Side-chain replacements in an antibody Fv against a DUF5615 domain-containing protein

The chemical problem at this site on a DUF5615 domain-containing protein is how to cover a strongly polar surface. Its helices and loops present lysines, an arginine, glutamates and small hydroxyl side chains, and any of these that loses its water needs a suitable partner in return.

The target sequence is: MRILLDECVTKRLKSALEGLEVLTVAEMKWNGVKNGKLLALCEENSFDILLTIDKNIVNQQNIEKFNISIVVFNSSSSKLEELEVFIPAFKANLNHFEKRIAYVIDKQDIQKKI

The starting Fv is: VH: QVQLQESGPGLVKPSETLSLTCTVSGFSVTDSESHWVRQAPGKGLEWLGVIEPSGRTDYNTPFTSRLTISVDTSKNQFSLKLSSVTAADTAVYYCAREEDFVLEHWGQGTLVTVSS VL: EIVLTQSPDFQSVTPKEKVTITCRASQSVSDYLHWYQQKPDQSPKLLIKHASQSVSGIPSRFSGSGSGTDFTLTINSLEAEDAATYYCQQSYSYPDTFGQGTKLEIK

Predicted complex (target, then binder):
């Protein structure tokens, strides 16, 4: 399972995701890439999940066009400690995220978005 | 070759703002995390904060109200501003580049003295 | 905040002897623990990364071990040029933290 951390998600979240193949936008050299192109790049590079805190991605893009699962942590903060709250629910559902679908995690709750 | 060099005033008056710049060569400031670390005379290393390629920052807890780290991509530089300084802020200030969670590259350091 | 406690604070050692410096973390940092050498009036220099990984240009007499909370820097066959202060640092979680330092002097 290959996971891309969106640019707004700190690389330090990888420490909570050990055992998974996790890459960042910066590691891929995709800094500044707009959401539509980012989703296309994820598909082209065989990423399974785009992990982000950018809630706007769900409303700004036709997600059904892209063979990737989008998972949004519904956080008002990018601080590591606040993002870590979402990790238990994310890990518990790794095998249940369908492609071409966005999911929003509210700490322990997951909402499927189309 | 990767190089970092700190620059700025060596003397700052109490209550004023300490301002430093790190000029980077051999890589783009947008490629990796950029850190500031300081060392008071005769003391150990103290991590101040980081700016990530996204512009996201994290600061050490004692400094959250006084510290600003920023980047100027056109000049390939990042900067430190520490407001309301006291004599306790007298230190050698280092900039450093992170590579794979490690501070691999350091500037030579610059001494900043806070004195009236 | 993750506190790193080094031991000893100071050690005076004879050339060619083995030196061991320990670093204990207040909680697990996995292998996100790194070692630096600092000589007077110089910036820190990376010696060991990720607990035990070698660094290009660093003499092989420097080695690191450990994971989780207990880490060790070993200098096999100490040389006079190894007189310096040594720091551990964790990058597991923000804020990054350093140990208080271990000063080595040569007899």
């Amino acid at each position: 399972m290959r996971i891309l951390l969106d640019e707004c998600v700190t690389k330090r979240l990888k420490s909570a995701l050990e055992g998974l193949e996790v890459l960042t936008v910066a590691e891929m050299k995709w800094n500044g890439v707009k959401n539509g192109k980012l989703l296309a790049l994820c598909e082209e590079n065989s990423f399974d999940i785009l992990l982000t805190i950018d809630k706007n991605i769900v409303n700004q893009q036709n997600i059904e066009k892209f063979n990737i699962s989008i998972v949004v942590f519904n956080s008002s903060s990018s601080k590591l400690e606040e993002l870590e709250v979402f990790i238990p629910a994310f890990k518990a559902n790794l095998n249940h995220f369908e492609k071409r679908i966005a999911y929003v995690i509210d700490k322990q709750d997951i909402q499927k978005k189309i | 070759q990767v190089q970092l060099q700190e620059s700025g005033p060596g003397l700052v008056k109490p209550s004023e703002t300490l301002s430093l710049t790190c000029t980077v060569s051999g890589f783009s400031v947008t490629d990796s995390e950029s850190h500031w670390v300081r060392q008071a005379p005769g003391k150990g290393l103290e991590w101040l904060g980081v700016i990530e390629p996204s512009g996201r920052t994290d600061y050490n807890t004692p400094f959250t109200s006084r510290l600003t780290i920023s980047v100027d991509t056109s000049k390939n530089q990042f900067s430190l501003k520490l407001s309301s300084v006291t004599a306790a802020d007298t230190a050698v200030y280092y900039c450093a580049r992170e590579e794979d969670f490690v501070l691999e590259h350091w500037g030579q350091g610059t001494l900043v003295t806070v004195s009236s | 905040e993750i506190v790193l406690t080094q031991s000893p604070d100071f050690q005076s050692v004879t050339p060619k002897e083995k030196v061991t410096i320990t670093c204990r973390a207040s909680q697990s940092v996995s292998d996100y623990l790194h070692w630096y050498q600092q000589k007077p009036d110089q910036s820190p220099k990376l010696l060991i990364k990720h607990a035990s990984q070698s660094v290009s240009g660093i003499p092989s007499r420097f080695s690191g071990s450990g994971s989780g909370t207990d880490f060790t820097l070993t200098i096999n066959s100490l040389e006079a040029e190894d007189a310096a202060t040594y720091y551990c640092q964790q990058s597991y979680s923000y804020p990054d933290t350093f140990g208080q330092g271990t000063k080595l002097e040569i007899k």

All structures and binding outcomes here are computed predictions, and none comes from an assay. HC and LC mark the antibody's heavy and light chains, numbered sequentially along each chain. Each candidate is built on the best design so far, the incumbent, and compared with it.

1. LC S93V ranks far lower than the starting design. Ser93, in LC CDR3, only grazes target Arg12 and Leu80, and with valine the complex cannot be modelled reliably. Exchanging a hydroxyl for a wholly nonpolar group may be costly here, but such faint contacts do not explain so large a drop.

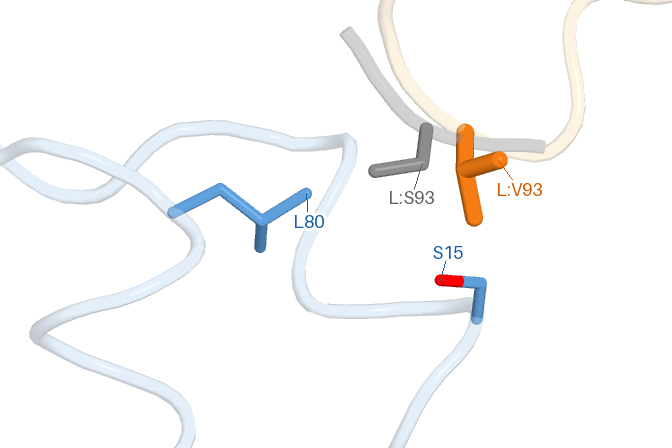
LC S93V is shown near target Ser15 and Leu80, with the old side chain gray, the new one orange and target residues blue. Here and below, any dashes link polar atoms that lie close in one sampled model; the text goes by what most predictions agree on, which may be fewer bonds.

2. HC H35E underperforms in silico. The histidine, in HC CDR1, lies just within reach of target Arg12, so an acid might seem a natural partner, yet the variant has no dependable predicted placement. HC Glu98 and LC Asp96 already pair with that arginine, and another carboxylate may crowd like charges together.

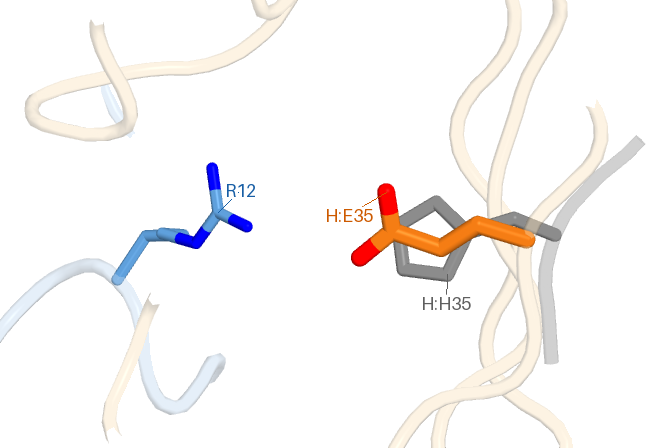
HC H35E appears beside target Arg12.

3. HC E52T is expected to be a much weaker binder. In HC CDR2, Glu52 lies against target Thr10 and hydrogen-bonds to it, whereas the threonine variant yields no trustworthy arrangement. Threonine can also form hydrogen bonds, but presumably lacks the reach or charge that suits this spot.

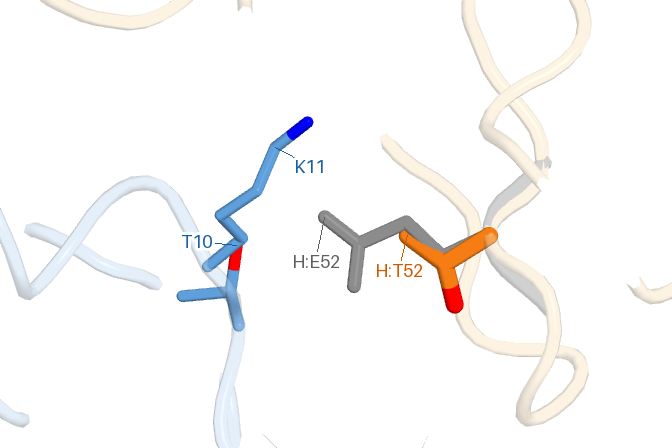
HC E52T is laid onto the earlier design's pose, with target Thr10 and Lys11.

4. LC S30K comes out ahead in the prediction and becomes the incumbent. The serine in LC CDR1 merely brushes target Glu18, while the longer lysine donates a hydrogen bond to the backbone of target Ser15. Nearby, LC Tyr32 settles against target Glu18, and LC Tyr92 loses its backbone hydrogen bond to target Ser15. The benefit may come from this whole local adjustment.

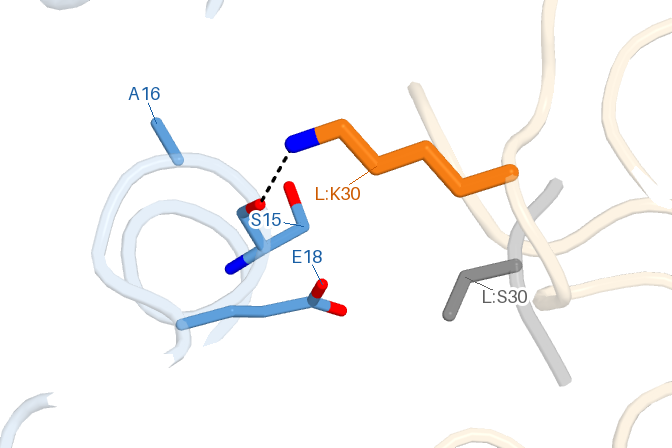
Target Ser15, Ala16 and Glu18 are drawn around LC S30K.

5. LC Y32L is inferior by the score. The tyrosine rests against target Ser15 and Glu18 and hydrogen-bonds to the glutamate, but leucine keeps only a glancing contact with Ser15. LC Lys30 picks up a salt bridge to target Glu18, which apparently cannot make up for the missing ring and hydroxyl.

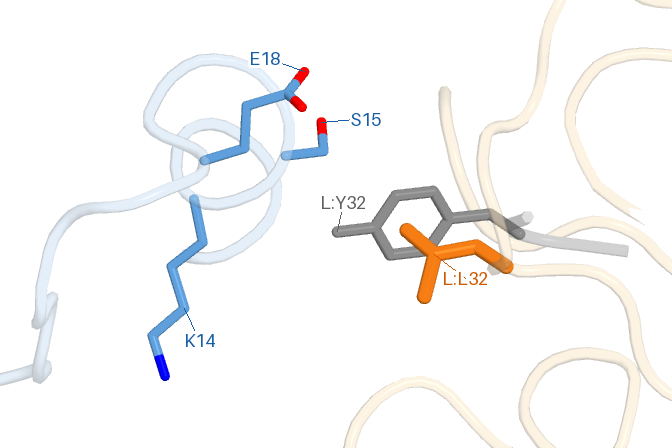
LC Y32L is shown with target Lys14, Ser15 and Glu18.

6. With HC E52Q, the candidate falls far behind in the prediction. Glutamate's hydrogen bond and close fit to target Thr10 give way to a complex too uncertain to interpret. Glutamine has nearly the same length and shape, so reach alone cannot explain the threonine result. Together, the two replacements suggest that the carboxylate itself matters.

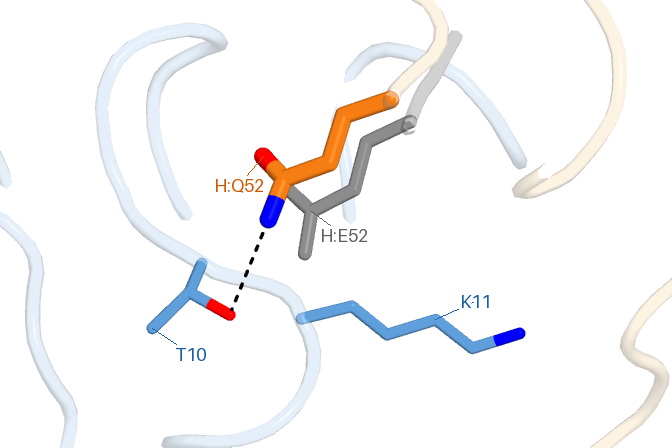
HC E52Q sits alongside target Thr10 and Lys11.

7. LC Y94W ranks lower than the incumbent. Tyrosine and tryptophan both lie against target Arg12 from this LC CDR3 position, so the contacts leave the difference unexplained. Aromatic rings generally make good neighbours for arginine, but the larger indole may fit this space less comfortably.

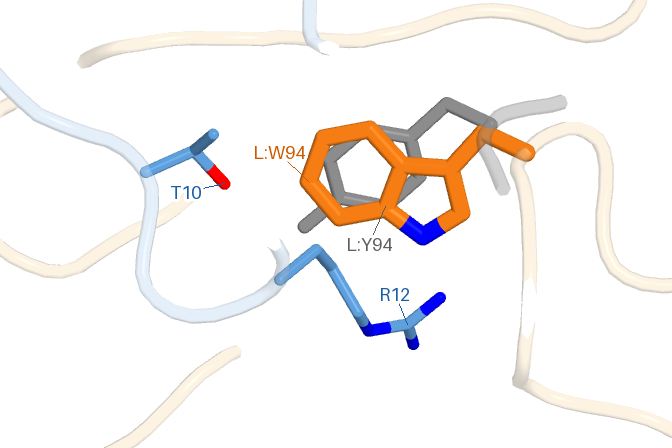
The view of LC Y94W includes target Thr10 and Arg12.

8. HC E98Q is expected to be a weaker binder. From HC CDR3, Glu98 forms salt bridges with target Lys11 and Arg12, while glutamine offers only a hydrogen bond to Arg12. Elsewhere, LC Tyr92 gains a hydrogen bond to target Glu84, and HC Arg56 loses one to the backbone of target Ser78. The likeliest cost is poorer charge compensation for the adjacent basic residues.

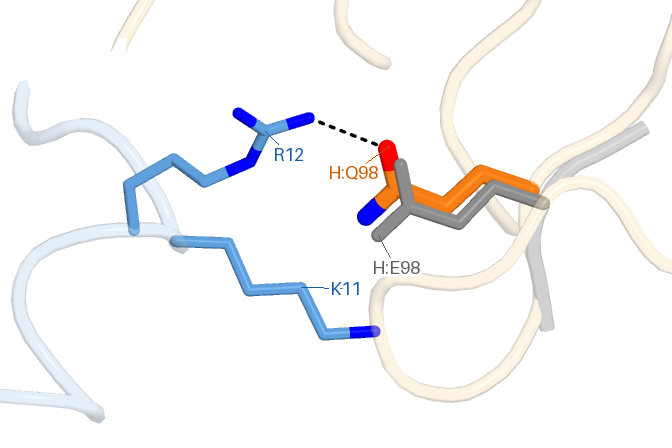
HC E98Q is drawn with target Lys11 and Arg12.

9. LC Y92K and LC S93T together outperform the incumbent in silico, and both are carried forward. Tyrosine's packing against target Ser15 gives way to light lysine contacts with target Arg12, Ser15, Leu80 and Glu84. Threonine skims target Leu80, as serine does, and also Arg12. These contacts do not account for the gain, and neither replacement can be credited alone. Since threonine resembles valine in shape, branching alone seems unlikely to explain the first candidate's result.

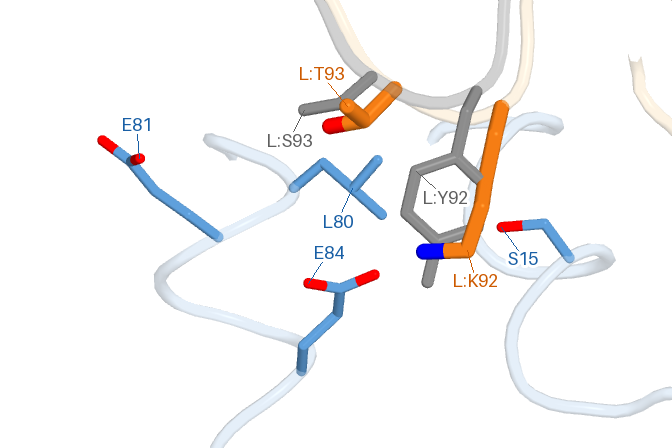
LC Y92K and LC S93T appear with target Ser15, Leu80, Glu81 and Glu84.

10. LC D31G is superior by the score and takes over as incumbent. The aspartate in LC CDR1 holds a negative charge close to target Glu18, whereas glycine makes no lasting contact with the target. Relief of repulsion is the simplest reading, although added backbone freedom could contribute. A replacement can thus help without adding an interaction.

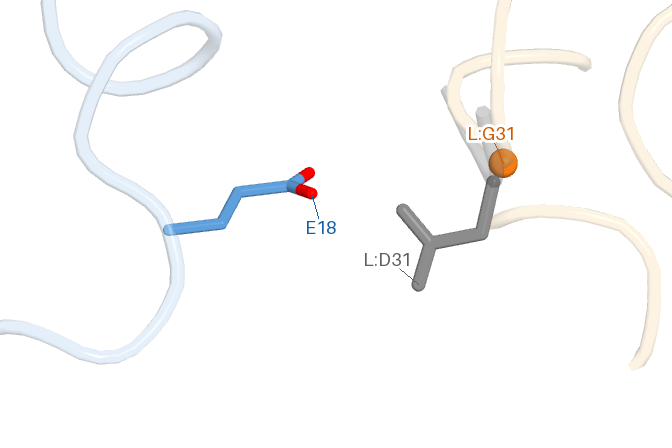
LC D31G is shown near target Glu18.

11. HC E98W underperforms by a wide margin in silico. In the current incumbent the glutamate pairs with target Arg12, and tryptophan substitutes uncharged bulk against both Lys11 and Arg12. HC Glu33 switches its salt bridge from target Lys11 to Arg12, as though covering the vacancy, and HC Phe101 gains contact with target Ser15. Extra packing seems a poor exchange for the acid.

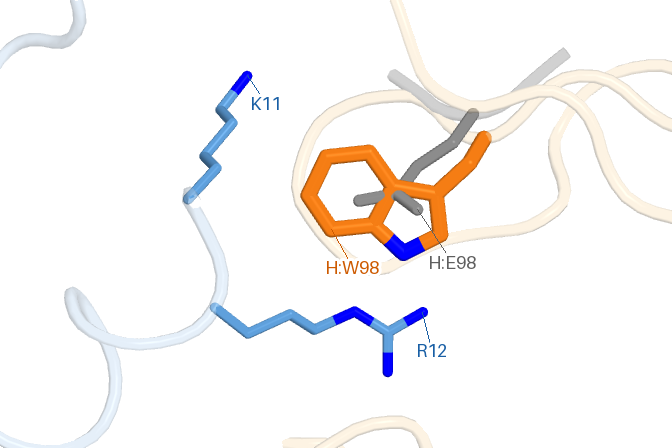
Target Lys11 and Arg12 accompany HC E98W.

12. LC Y94F ranks about level with the incumbent, so tyrosine stays. Phenylalanine preserves the ring's contact with target Arg12 and also meets Leu80. The hydroxyl therefore looks dispensable, and the comparison with tryptophan suggests that a single six-membered ring is the better fit.

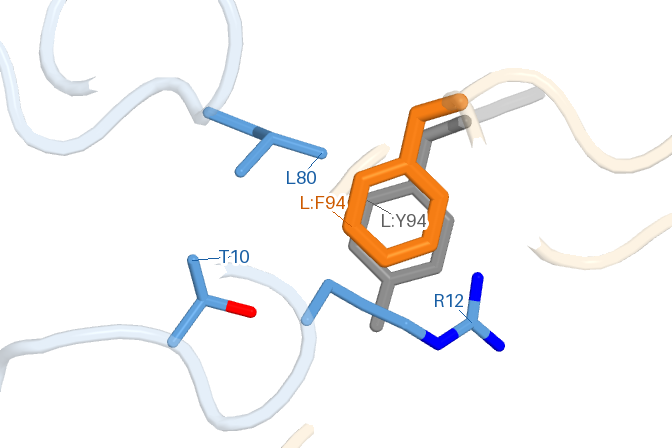
LC Y94F is seen among target Thr10, Arg12 and Leu80.

13. LC K30R comes out behind in the prediction. Lysine's hydrogen bond to the target Ser15 backbone disappears, and arginine instead lies along target Glu18 and forms a salt bridge. An ion pair can be worth little where water competes for both partners, so the backbone bond may be the more useful interaction here.

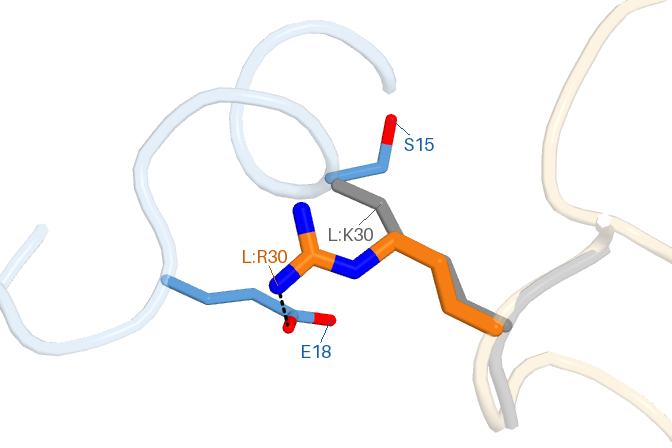
LC K30R is drawn beside target Ser15 and Glu18.

14. Combining LC Y94E with LC D96Q gives a candidate that is far inferior by the score. The salt bridge to target Arg12 moves from LC position 96 to 94, where glutamate still lies against the arginine, while the new glutamine hardly reaches it. Hydrogen bonds from the LC Ser91 backbone to target Arg12 and from HC Arg56 to target Ser78 are lost. Net charge is unchanged, which points to geometry, but losing the ring and moving the acid cannot be weighed separately.

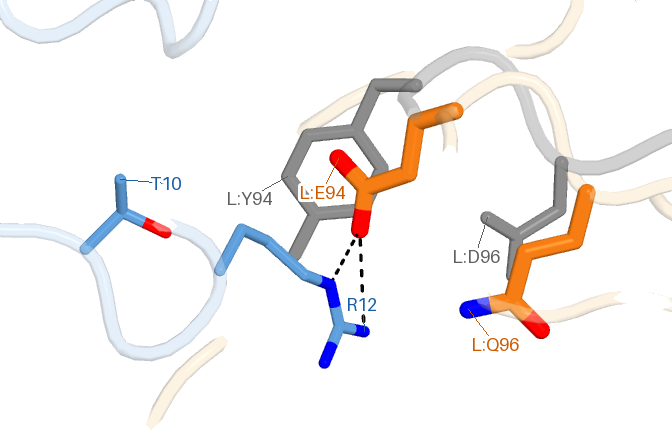
LC Y94E and LC D96Q are shown with target Thr10 and Arg12.

15. LC S91W is expected to bind much more weakly. This LC CDR3 residue hydrogen-bonds to target Arg12 through its backbone, and tryptophan keeps that bond while pressing its side chain against the arginine. HC Phe101, however, loses its own contact with Arg12. The indole probably intrudes on the way the two chains enclose that residue.

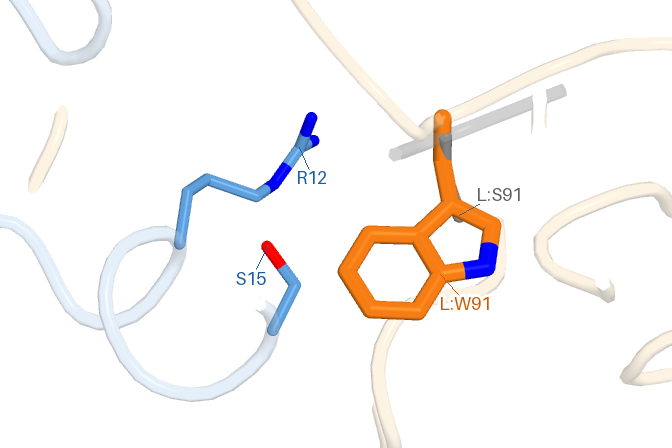
The close-up of LC S91W includes target Arg12 and Ser15.

16. HC E98R ranks far lower. The glutamate's salt bridge to target Arg12 is no longer possible, and no credible binding geometry emerges. Repulsion between positive charges is a reasonable inference. With an amide, an aromatic and a base all trailing glutamate, the common factor appears to be loss of the negative charge.

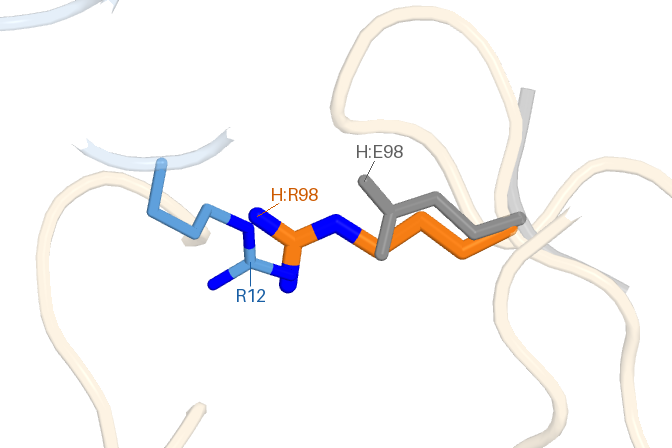
HC E98R is superimposed on the earlier design's pose, beside target Arg12.

17. HC R56L roughly ties with the incumbent in the prediction and is not retained. The arginine in HC CDR2 hydrogen-bonds to both the backbone and the side chain of target Ser78, while leucine nestles against Thr10 and Ser78. HC Glu52 and HC Ser54 gain hydrogen bonds to the backbones of target Lys11 and Glu7, respectively. These gains plausibly offset the lost bonds.

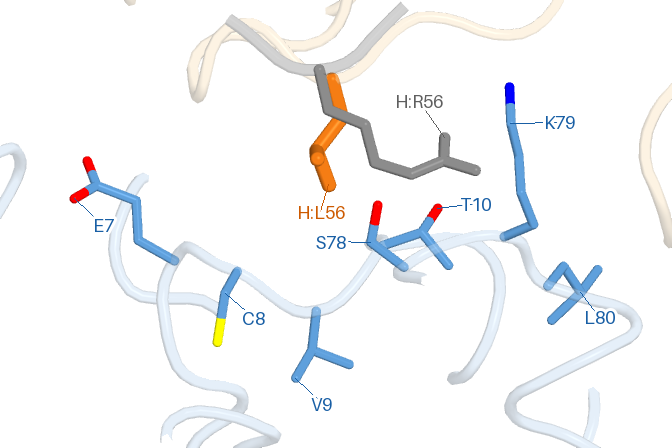
HC R56L is shown with target Glu7 through Thr10 and Ser78 through Leu80.

18. HC E33Q underperforms the incumbent in silico. Both side chains lie against target Lys11 from HC CDR1, but only glutamate forms a salt bridge with it. A new contact between HC Phe101 and target Ser15 does not redeem the candidate. With size and packing preserved, the lost charge is the probable cause.

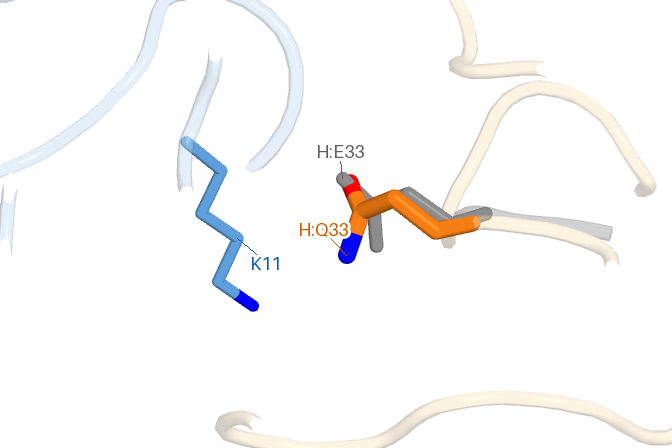
HC E33Q appears next to target Lys11.

The best design overall is candidate 10, which carries LC S30K, D31G, Y92K and S93T with an unchanged heavy chain. It ranks far higher than the start, and its interface is predicted with moderate confidence.

Its sequence is: VH: QVQLQESGPGLVKPSETLSLTCTVSGFSVTDSESHWVRQAPGKGLEWLGVIEPSGRTDYNTPFTSRLTISVDTSKNQFSLKLSSVTAADTAVYYCAREEDFVLEHWGQGTLVTVSS VL: EIVLTQSPDFQSVTPKEKVTITCRASQSVKGYLHWYQQKPDQSPKLLIKHASQSVSGIPSRFSGSGSGTDFTLTINSLEAEDAATYYCQQSKTYPDTFGQGTKLEIK

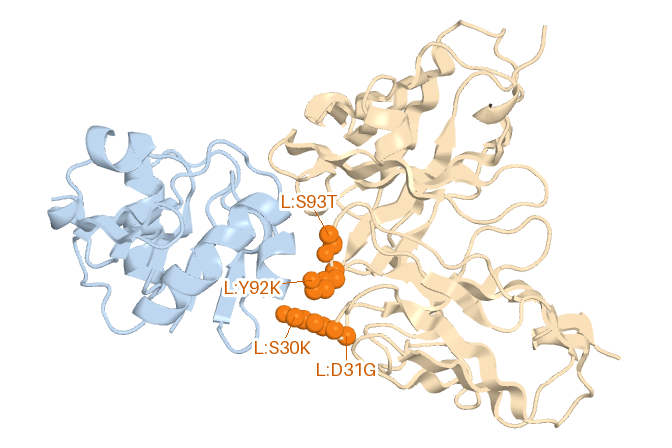
The whole final complex shows the target in pale blue and the binder in pale orange, with side chains that differ from the start as orange spheres.

The predictions favor, above all, well-placed acids around target Thr10, Lys11 and Arg12. HC Glu52 hydrogen-bonds to the threonine, HC Glu33 pairs with the lysine, and HC Glu98 and LC Asp96 pair with the arginine, although LC Asp96 is never varied alone. The arginine's surroundings are completed by HC Phe101, tyrosine or phenylalanine at LC 94, and a small residue at LC 91 that binds through its backbone.

Near target Ser15 and Glu18, the predictions prefer lysine at LC 30, tyrosine at LC 32 and glycine over aspartate at LC 31. LC Lys92 and Thr93 are favored as a pair, and HC 56 accepts either arginine or leucine. The changes to avoid, by these predictions, are neutralizing or reversing the central acids, adding another at HC 35, placing valine at LC 93 and crowding target Arg12 with tryptophan. A new salt bridge is no assurance of a higher rank when an existing hydrogen bond or ring contact is given up for it.